How can a small helical protein hold on to a surface where flexible, positively charged side chains lie among a few nonpolar ones? Charged partners can form salt bridges but must give up some of their water to do so, while nonpolar partners need a close fit. This site on the bacterial large ribosomal subunit protein uL23 poses that problem. All structures and binding effects described here come from computation, and none has been measured.

The target sequence is: MRGTLVLLRPVITERSMTETGSGRYTFEVIKDATKQEIAAAVAEAFKVDVVDVNTMTVRGKERRLGRRIGRRPDWKKAIVTIAEGQKIERYFVEGV

The starting binder, of 88 residues, is: GRLRRLFYENKDEYMEIILRLLKEAGLYEDYYYAKKLQEEAFENEELLDKYLDEVLEEYAGEDELDIDYEDFLYDVFDYMIEQYKKAQ

A model of the two together, with the target as the first chain:
């Protein structure tokens, strides 16, 4: 079992920060991570009870700036819902 | 707006992160120009805003609520270093 290594980083946007008020936290995860692995990783890393995990593949965006021109790699996003009354305290600290 | 504020609020700390990553990766030419940008032009808001405007235009079609802050900052620094290098 790959443990918390399936969690690559928190995904910090205005929307994801707002959704933390509803107990939802957004992460980038390794592409072949299962929902079960993601739930276990979040529960272990942050000592919370995970109620639900939704995953989706995000298509990489086309960019024409900098040293890299073209479409960026696809990546996997997970939205993790934790038990009512719990929170992940360091979600924002580990982001930008 | 919010993205411009995000850059200016984080620029000094993020530049140090970028410099560390470039050095650790052995990308010494990029490191040299990043350091040069930091020392010579990082308080020149007219120049920085010019570079920022180009990156912001690339993001203009996106939903502002869904812009990934780390991705945005990386794009800004990558672009600024390259443009500063070209200007030398």
């Amino acid at each position: 079992m790959r443990g918390t290594l399936v969690l690559l980083r928190p995904v910090i946007t205005e929307r994801s920060m707002t959704e933390t008020g509803s107990g939802r936290y957004t992460f980038e995860v390794i592409k072949d991570a299962t929902k079960q692995e993601i739930a276990a990783a979040v529960a272990e890393a942050f000592k919370v009870d995970v109620v639900d995990v939704n995953t989706m593949t995000v298509r990489g965006k086309e960019r024409r700036l900098g040293r890299r021109i073209g479409r960026r790699p696809d990546w996997k996003k997970a939205i993790v819902t934790i038990a009512e009354g719990q929170k992940i305290e360091r979600y924002f600290v580990e982001g930008v | 707006g919010r993205l411009r504020r995000l850059f200016y609020e984080n620029k000094d700390e993020y530049m140090e992160i970028i410099l560390r990553l470039l050095k650790e990766a052995g990308l010494y030419e990029d490191y040299y120009y990043a350091k040069k940008l930091q020392e010579e032009a990082f308080e020149n808001e007219e120049l920085l805003d010019k570079y920022l405007d180009e990156v912001l235009e690339e993001y203009a079609g996106e939903d502002e609520l869904d812009i990934d802050y780390e991705d945005f900052l990386y794009d800004v620094f990558d672009y600024m270093i390259e443009q500063y290098k070209k200007a030398q």

Each round mutates the running best, initially the starting binder, and is judged against it.

## Round 1: positions 63 and 75

Q: What happens when the binder takes p.Asp63Lys, in the loop between helices 3 and 4, together with p.Asp75Glu in helix 4?

A: Predicted affinity falls sharply, and both mutations are dropped. Asp63 forms a salt bridge with the target's Arg15, while Asp75 only grazes target Arg63. The variant cannot be placed reliably on the target. Charge reversal near Arg15 is a plausible cause, but neither mutation is tested alone.

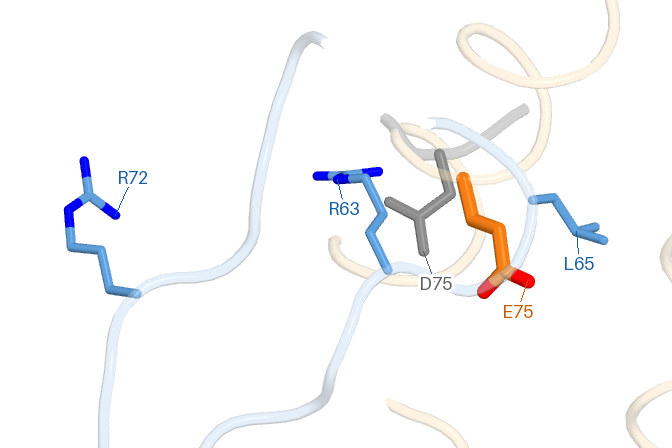
The p.Asp75Glu site with target Arg63, Leu65 and Arg72, showing the old side chain in gray, the new one in orange and target residues in blue. The close-ups each come from a single predicted structure, whose polar contacts are dashed; the text follows the consensus of the predictions, so the two can differ.

## Round 2: position 71

Q: How does the binder fare with p.Asp71Val, in helix 4?

A: This is a predicted gain, and the variant becomes the running best. Aspartate makes a salt bridge with target Arg72, whereas valine merely brushes Arg9 and Arg72. These contacts do not explain the gain, though removing a charge may ease crowding with the binder's Asp68 and Glu70.

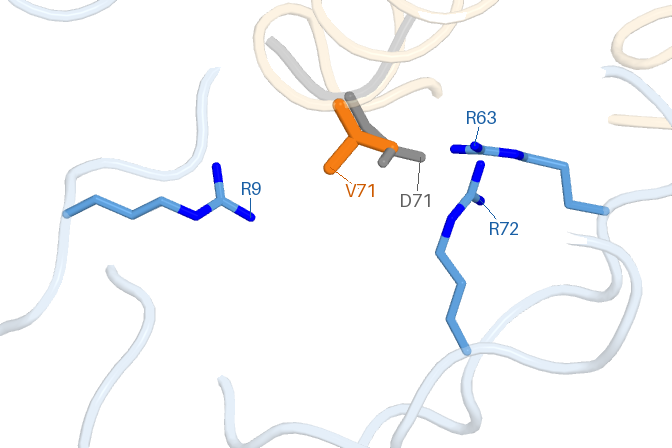
The p.Asp71Val mutation with target Arg9, Arg63 and Arg72.

## Round 3: position 69

Q: What does p.Tyr69Met do at the start of the binder's helix 4?

A: Predicted affinity falls, so tyrosine stays. Tyr69 shares a backbone hydrogen bond with target Ile12 and rests against Ile12, Thr13, Met17 and Val96. Methionine keeps the bond but loses Met17 and Val96, while binder Glu82 gains contact with target Arg67. A slender chain probably covers this largely nonpolar patch less well than a ring.

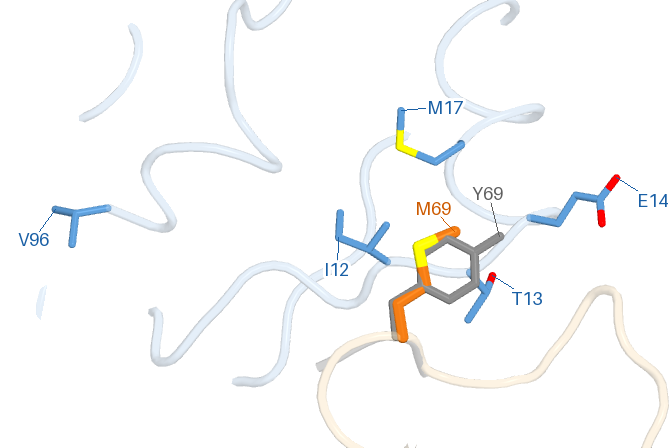
The p.Tyr69Met mutation with target Ile12, Thr13, Glu14, Met17 and Val96.

## Round 4: position 68

Q: What follows from p.Asp68Gly, just before the binder's helix 4?

A: The result is a large predicted loss, and Asp68 is retained. Its salt bridge with target Arg9 disappears, and glycine hardly reaches Ile12 and Thr13. Elsewhere, binder Tyr59 and Tyr69 pick up target Arg63 and Phe92 respectively, without making up for it. Besides removing the charge pair, glycine may loosen the loop that positions Tyr69.

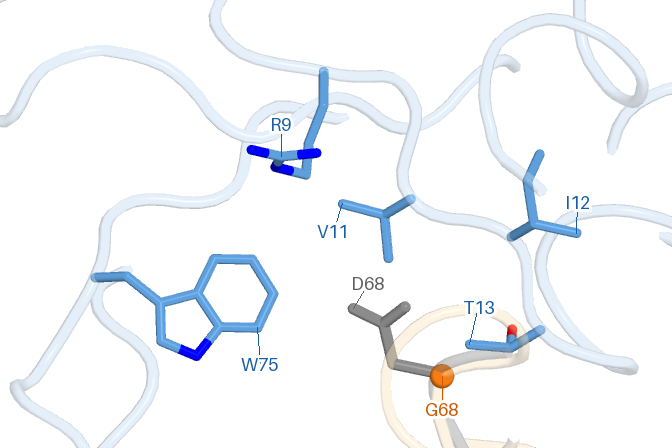
The p.Asp68Gly mutation with target Arg9, Val11, Ile12, Thr13 and Trp75.

## Round 5: position 30

Q: What is the effect of p.Asp30Glu, in the binder's helix 2?

A: It is predicted to be harmless, though without benefit, and is not kept. Both acids make only glancing contact with target Arg67, which binder Lys85, a like charge, now also approaches. The extra methylene seems to matter little at this edge of the interface.

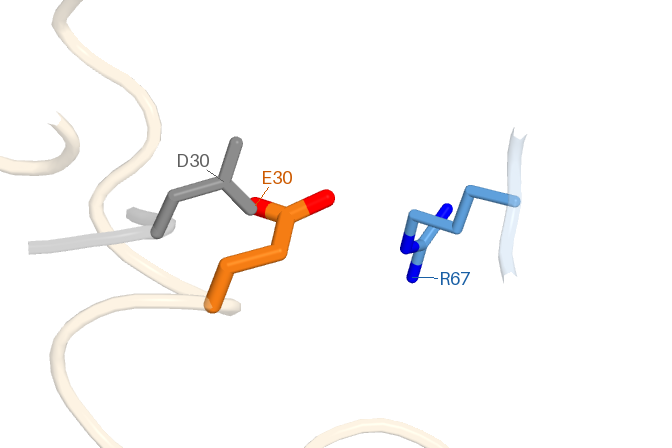
The p.Asp30Glu mutation with target Arg67.

## Round 6: position 2

Q: How does p.Arg2Ile, in the binder's helix 1, affect the prediction?

A: Predicted affinity holds steady, and the running best is unchanged. Arginine lies against target Glu14 and forms a salt bridge with it, while isoleucine scarcely meets it. This charge pair appears dispensable, perhaps because water competes well for groups near a chain end.

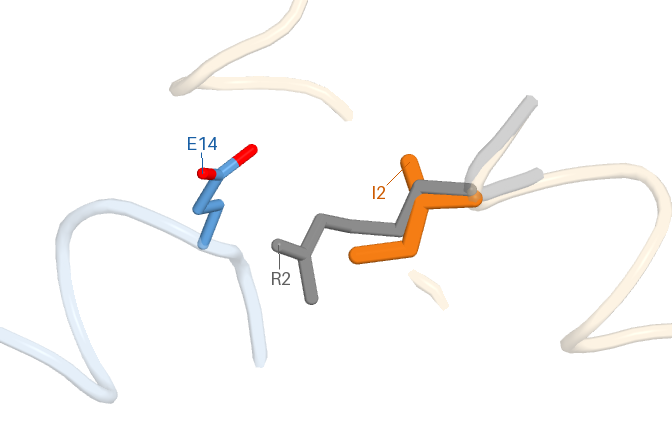
The p.Arg2Ile mutation with target Glu14.

## Round 7: position 78

Q: What comes of p.Asp78Glu, in the binder's helix 4?

A: There is no clear predicted gain or loss, so aspartate remains. It only skims target Arg63, whereas the longer glutamate forms salt bridges with Arg63 and Arg68 and leans on Arg68. The cost of dehydrating and ordering these flexible side chains may cancel their attraction.

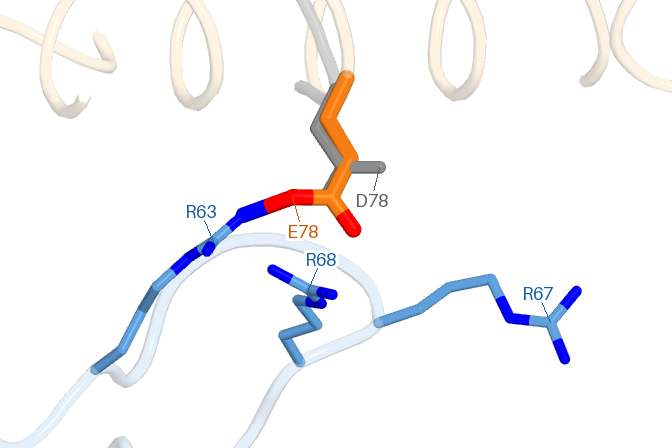
The p.Asp78Glu mutation with target Arg63, Arg67 and Arg68.

## Round 8: positions 58 and 65

Q: How does the binder respond to p.Glu58Lys in helix 3 combined with p.Leu65Asp in the following loop?

A: The pair is predicted to be very harmful and is discarded. Glu58 lies against the target's Leu65, but lysine finds no lasting partner. Binder Asp65 preserves the leucine's backbone hydrogen bonds with target Thr13, Glu14 and Arg15 and its packing against Glu14, yet no longer packs against Arg15. Binder Tyr69 adds a hydrogen bond to Glu14. Each new charge may face repulsion, lysine from the target's basic loop and aspartate from Glu14, but their effects cannot be separated.

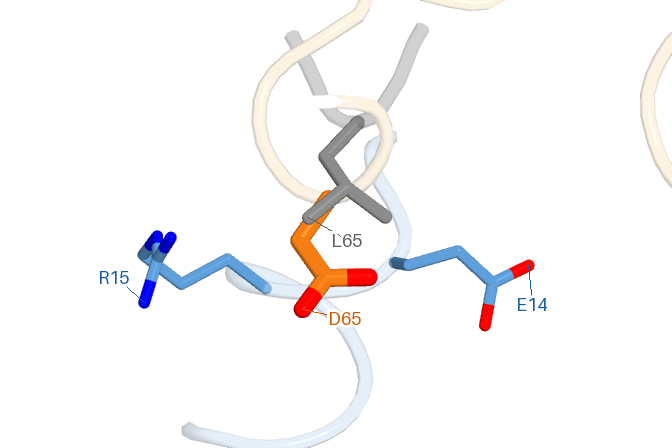
The p.Leu65Asp mutation with target Glu14 and Arg15.

## Round 9: position 70

Q: What does p.Glu70Met bring to the binder's helix 4?

A: Predicted affinity rises, and Met70 joins Val71 in the running best. The salt bridge with target Arg9 gives way to packing against that residue. Binder Tyr59 and Glu62 also engage target Arg63, with Glu62 leaving Lys61, and binder Glu82 meets target Gly66. Arginine has a hydrocarbon stem that methionine can cover, which may be more useful than another acid so near binder Asp68.

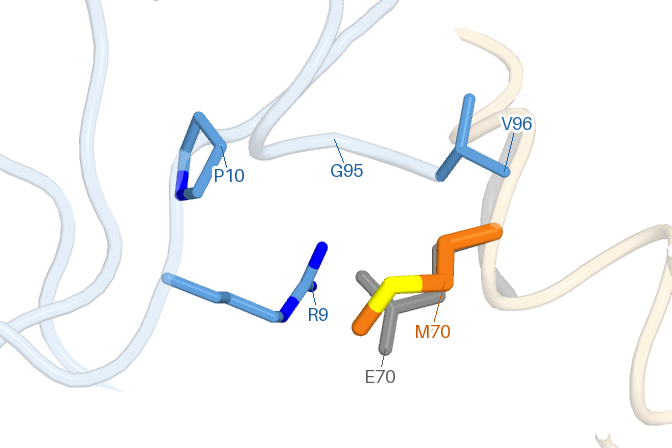
The p.Glu70Met mutation with target Arg9, Pro10, Gly95 and Val96.

## Round 10: position 69

Q: What happens with p.Tyr69Glu, in the binder's helix 4?

A: Predicted affinity drops steeply, and the mutation is set aside. Glutamate keeps the backbone hydrogen bond and packing with target Ile12 but loses Thr13. Binder Glu62 regains its salt bridge with target Lys61. As with methionine, the ring's coverage is missing, and a charge against nonpolar surface probably adds a further penalty.

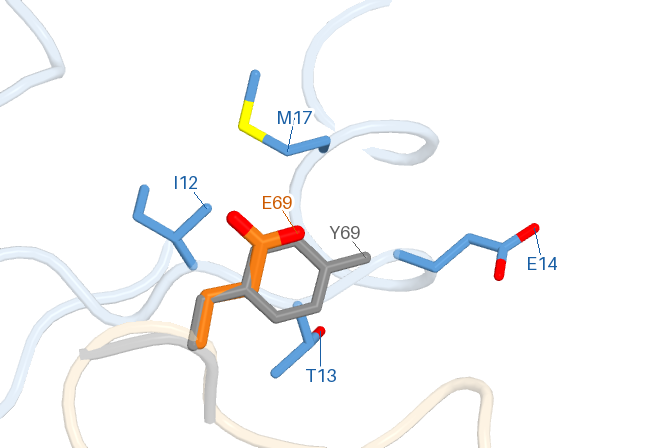
The p.Tyr69Glu mutation with target Ile12, Thr13, Glu14 and Met17.

## Round 11: position 78

Q: How does p.Asp78Asn, in the binder's helix 4, compare with the running best?

A: It is predicted to be neutral and is not adopted. Asp78 now has a salt bridge with target Arg67, which asparagine trades for a faint touch on Arg68, while binder Asp75 settles against target Leu65. Taken with the glutamate variant, this suggests that charge pairing here contributes little overall.

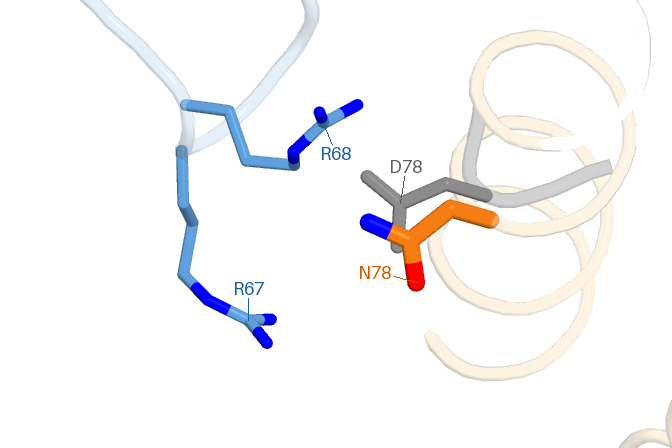
The p.Asp78Asn mutation with target Arg67 and Arg68.

## Round 12: position 65

Q: What does p.Leu65Phe do in the binder's loop before helix 4?

A: Predicted affinity stays about level, so leucine is kept. Phenylalanine maintains the packing and backbone hydrogen bonds with target Glu14 and Arg15. The bond to target Thr13 goes, while binder Tyr69 gains one to Glu14. Either nonpolar side chain seems able to shelter the backbone pairing.

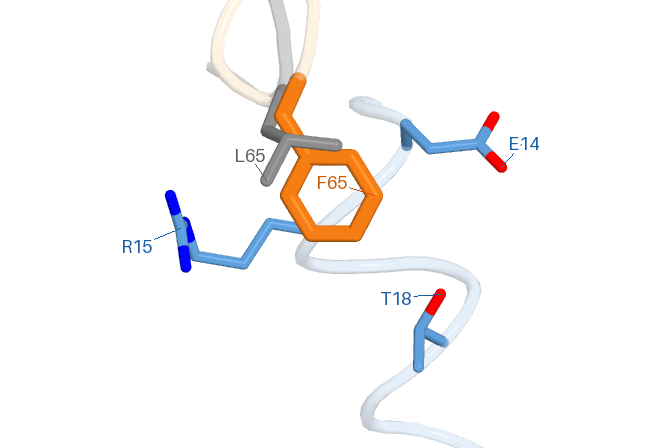
The p.Leu65Phe mutation with target Glu14, Arg15 and Thr18.

## Round 13: position 27

Q: What is the outcome of p.Leu27Lys, in the loop before the binder's helix 2?

A: It is predicted to be helpful and enters the running best. Neither side chain has a sustained contact with the target. Elsewhere, binder Ile17 meets target Val96, binder Met70 shifts from target Arg9 to Pro10 and Gly95, and binder Tyr79 leaves target Leu65. The effect is presumably indirect, and the contacts do not reveal its cause.

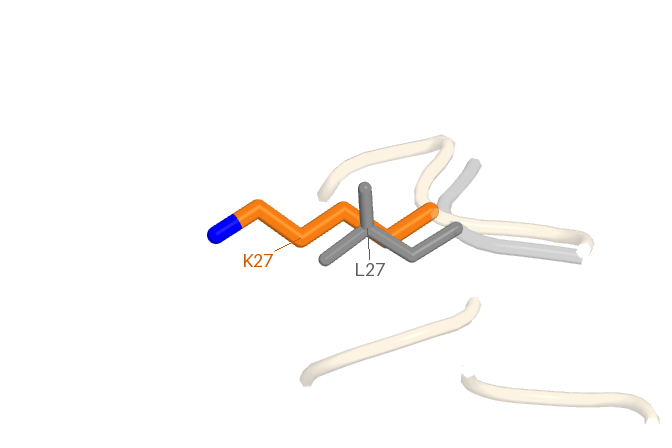
The p.Leu27Lys mutation, with no target residue near enough to draw.

## Round 14: position 69

Q: How does the binder fare with p.Tyr69Asp, in helix 4?

A: A large predicted loss follows, and Tyr69 stays. Tyrosine bonds through its backbone to target Ile12 and packs against Ile12 and Thr13, but the aspartate variant yields no trustworthy bound arrangement. Both acids do worse than tyrosine by a wider margin than methionine does, suggesting that this spot needs bulk and resists negative charge.

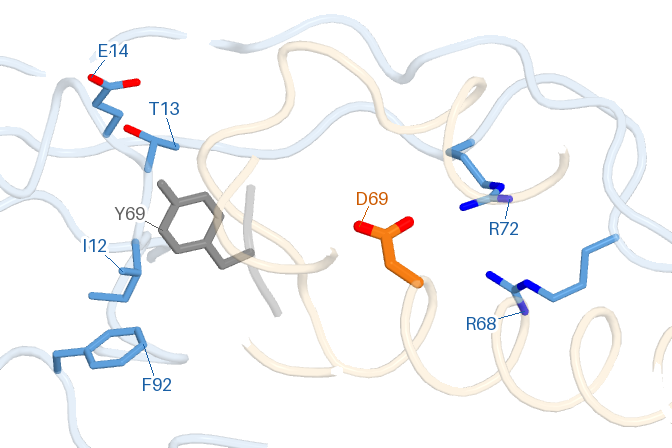
The p.Tyr69Asp variant overlaid on the earlier design's pose, with target Ile12, Thr13, Glu14, Arg68, Arg72 and Phe92.

## Round 15: positions 2 and 13

Q: What results from pairing p.Arg2Gly with p.Glu13Phe in the binder's helix 1?

A: Together they give a predicted gain, and both are carried forward. Glycine gives up the salt bridge with target Glu14, and neither residue at position 13 holds on to the target. Binder Tyr69 takes over target Val96 from binder Ile17, Met70 returns from target Pro10 to Arg9, and binder Tyr74 leaves target Arg68. A subtle repositioning may be responsible, but neither mutation can be credited alone.

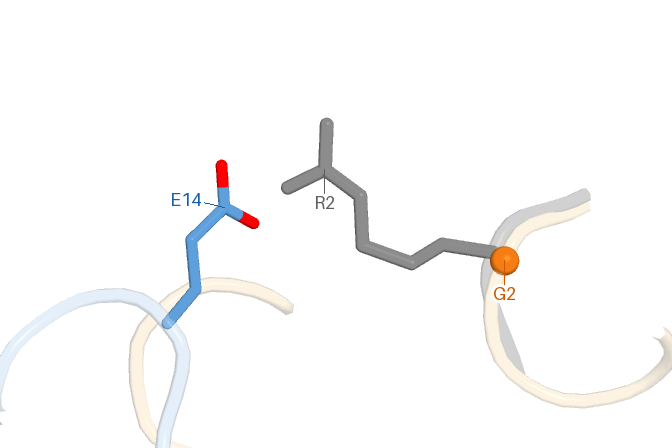
The p.Arg2Gly mutation with target Glu14.

## Round 16: position 59

Q: What is the effect of p.Tyr59Asn, in the binder's helix 3?

A: Predicted affinity falls a long way, and tyrosine is retained. Its packing against target Arg63 is replaced by a hydrogen bond to Lys61. Arg63 exchanges binder Glu62 for Asp75 and Asp78 as its salt bridge partners, and target Leu65 loses binder Val55 and Asp75. The ring probably gives Arg63 a platform that helps seat the surrounding target loop.

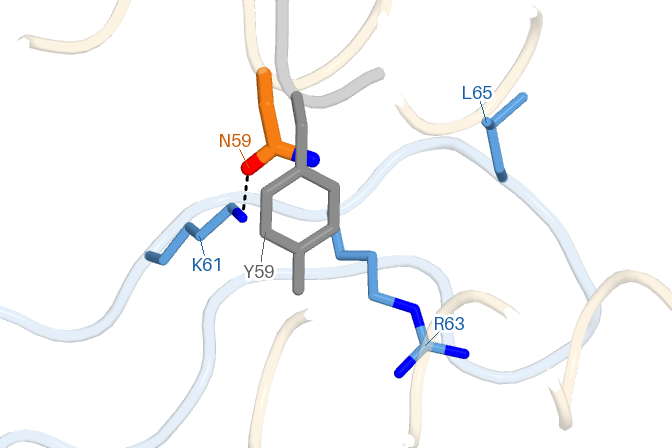
The p.Tyr59Asn mutation with target Lys61, Arg63 and Leu65.

## Round 17: position 62

Q: What does p.Glu62Lys do in the loop after the binder's helix 3?

A: It is predicted to be strongly harmful, and the running best stands. Glutamate lies against target Lys61 and forms salt bridges with Lys61 and Arg63, whereas lysine keeps no stable contact. Arg63 turns to binder Asp75 and Asp78, losing Tyr59 and Glu58, and Glu58 also loses target Arg64. Repulsion between like charges likely disrupts this cluster.

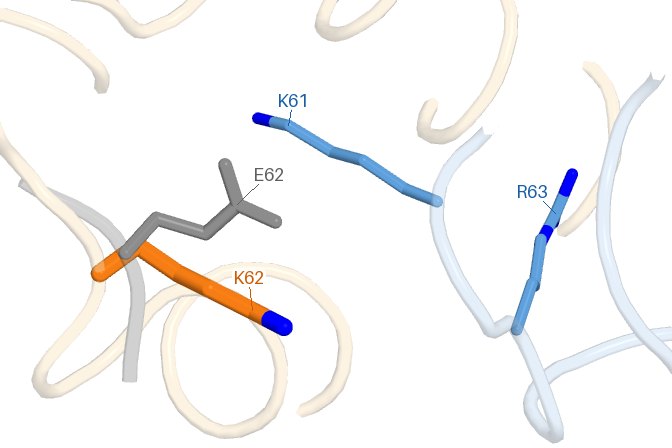
The p.Glu62Lys mutation with target Lys61 and Arg63.

## What the target asks of a binder

The overall best design comes from round 15 and carries p.Arg2Gly, p.Glu13Phe, p.Leu27Lys, p.Glu70Met and p.Asp71Val. It shows a large predicted gain over the starting binder, and its interface is modelled with confidence.

Its sequence is: GGLRRLFYENKDFYMEIILRLLKEAGKYEDYYYAKKLQEEAFENEELLDKYLDEVLEEYAGEDELDIDYMVFLYDVFDYMIEQYKKAQ

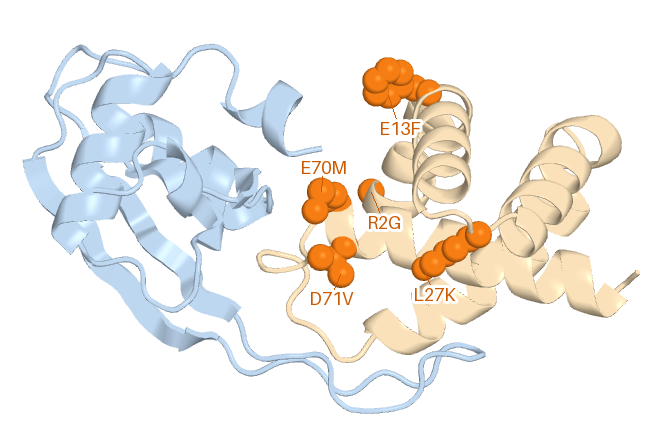
The whole final complex, with the target in pale blue, the binder in pale orange and side chains that differ from the start as orange spheres.

The predictions favor a binder that grips two regions. Along the target's Arg9 to Arg15 stretch, binder residues 65 and 69 supply backbone hydrogen bonds. Position 65 accepts leucine or phenylalanine, while position 69 prefers tyrosine, whose ring covers target Ile12, Thr13, Phe92 and Val96. Binder Asp68 pairs with target Arg9. At the target's basic loop, the predictions favor binder Tyr59 against Arg63 and an acid at binder position 62 to pair with Lys61 and Arg63.

Salt bridges are not all equally valuable in these models. Binder positions 70 and 71 do better with methionine and valine than with acids, position 2 can do without its charge, and positions 30 and 78 tolerate conservative changes. The predictions argue against removing the rings at 59 and 69, placing an acid at 69, using glycine at 68 or reversing the charge at 62. Lysine at 58 or 63 and aspartate at 65 also call for caution, although each appears only within a pair predicted to be harmful.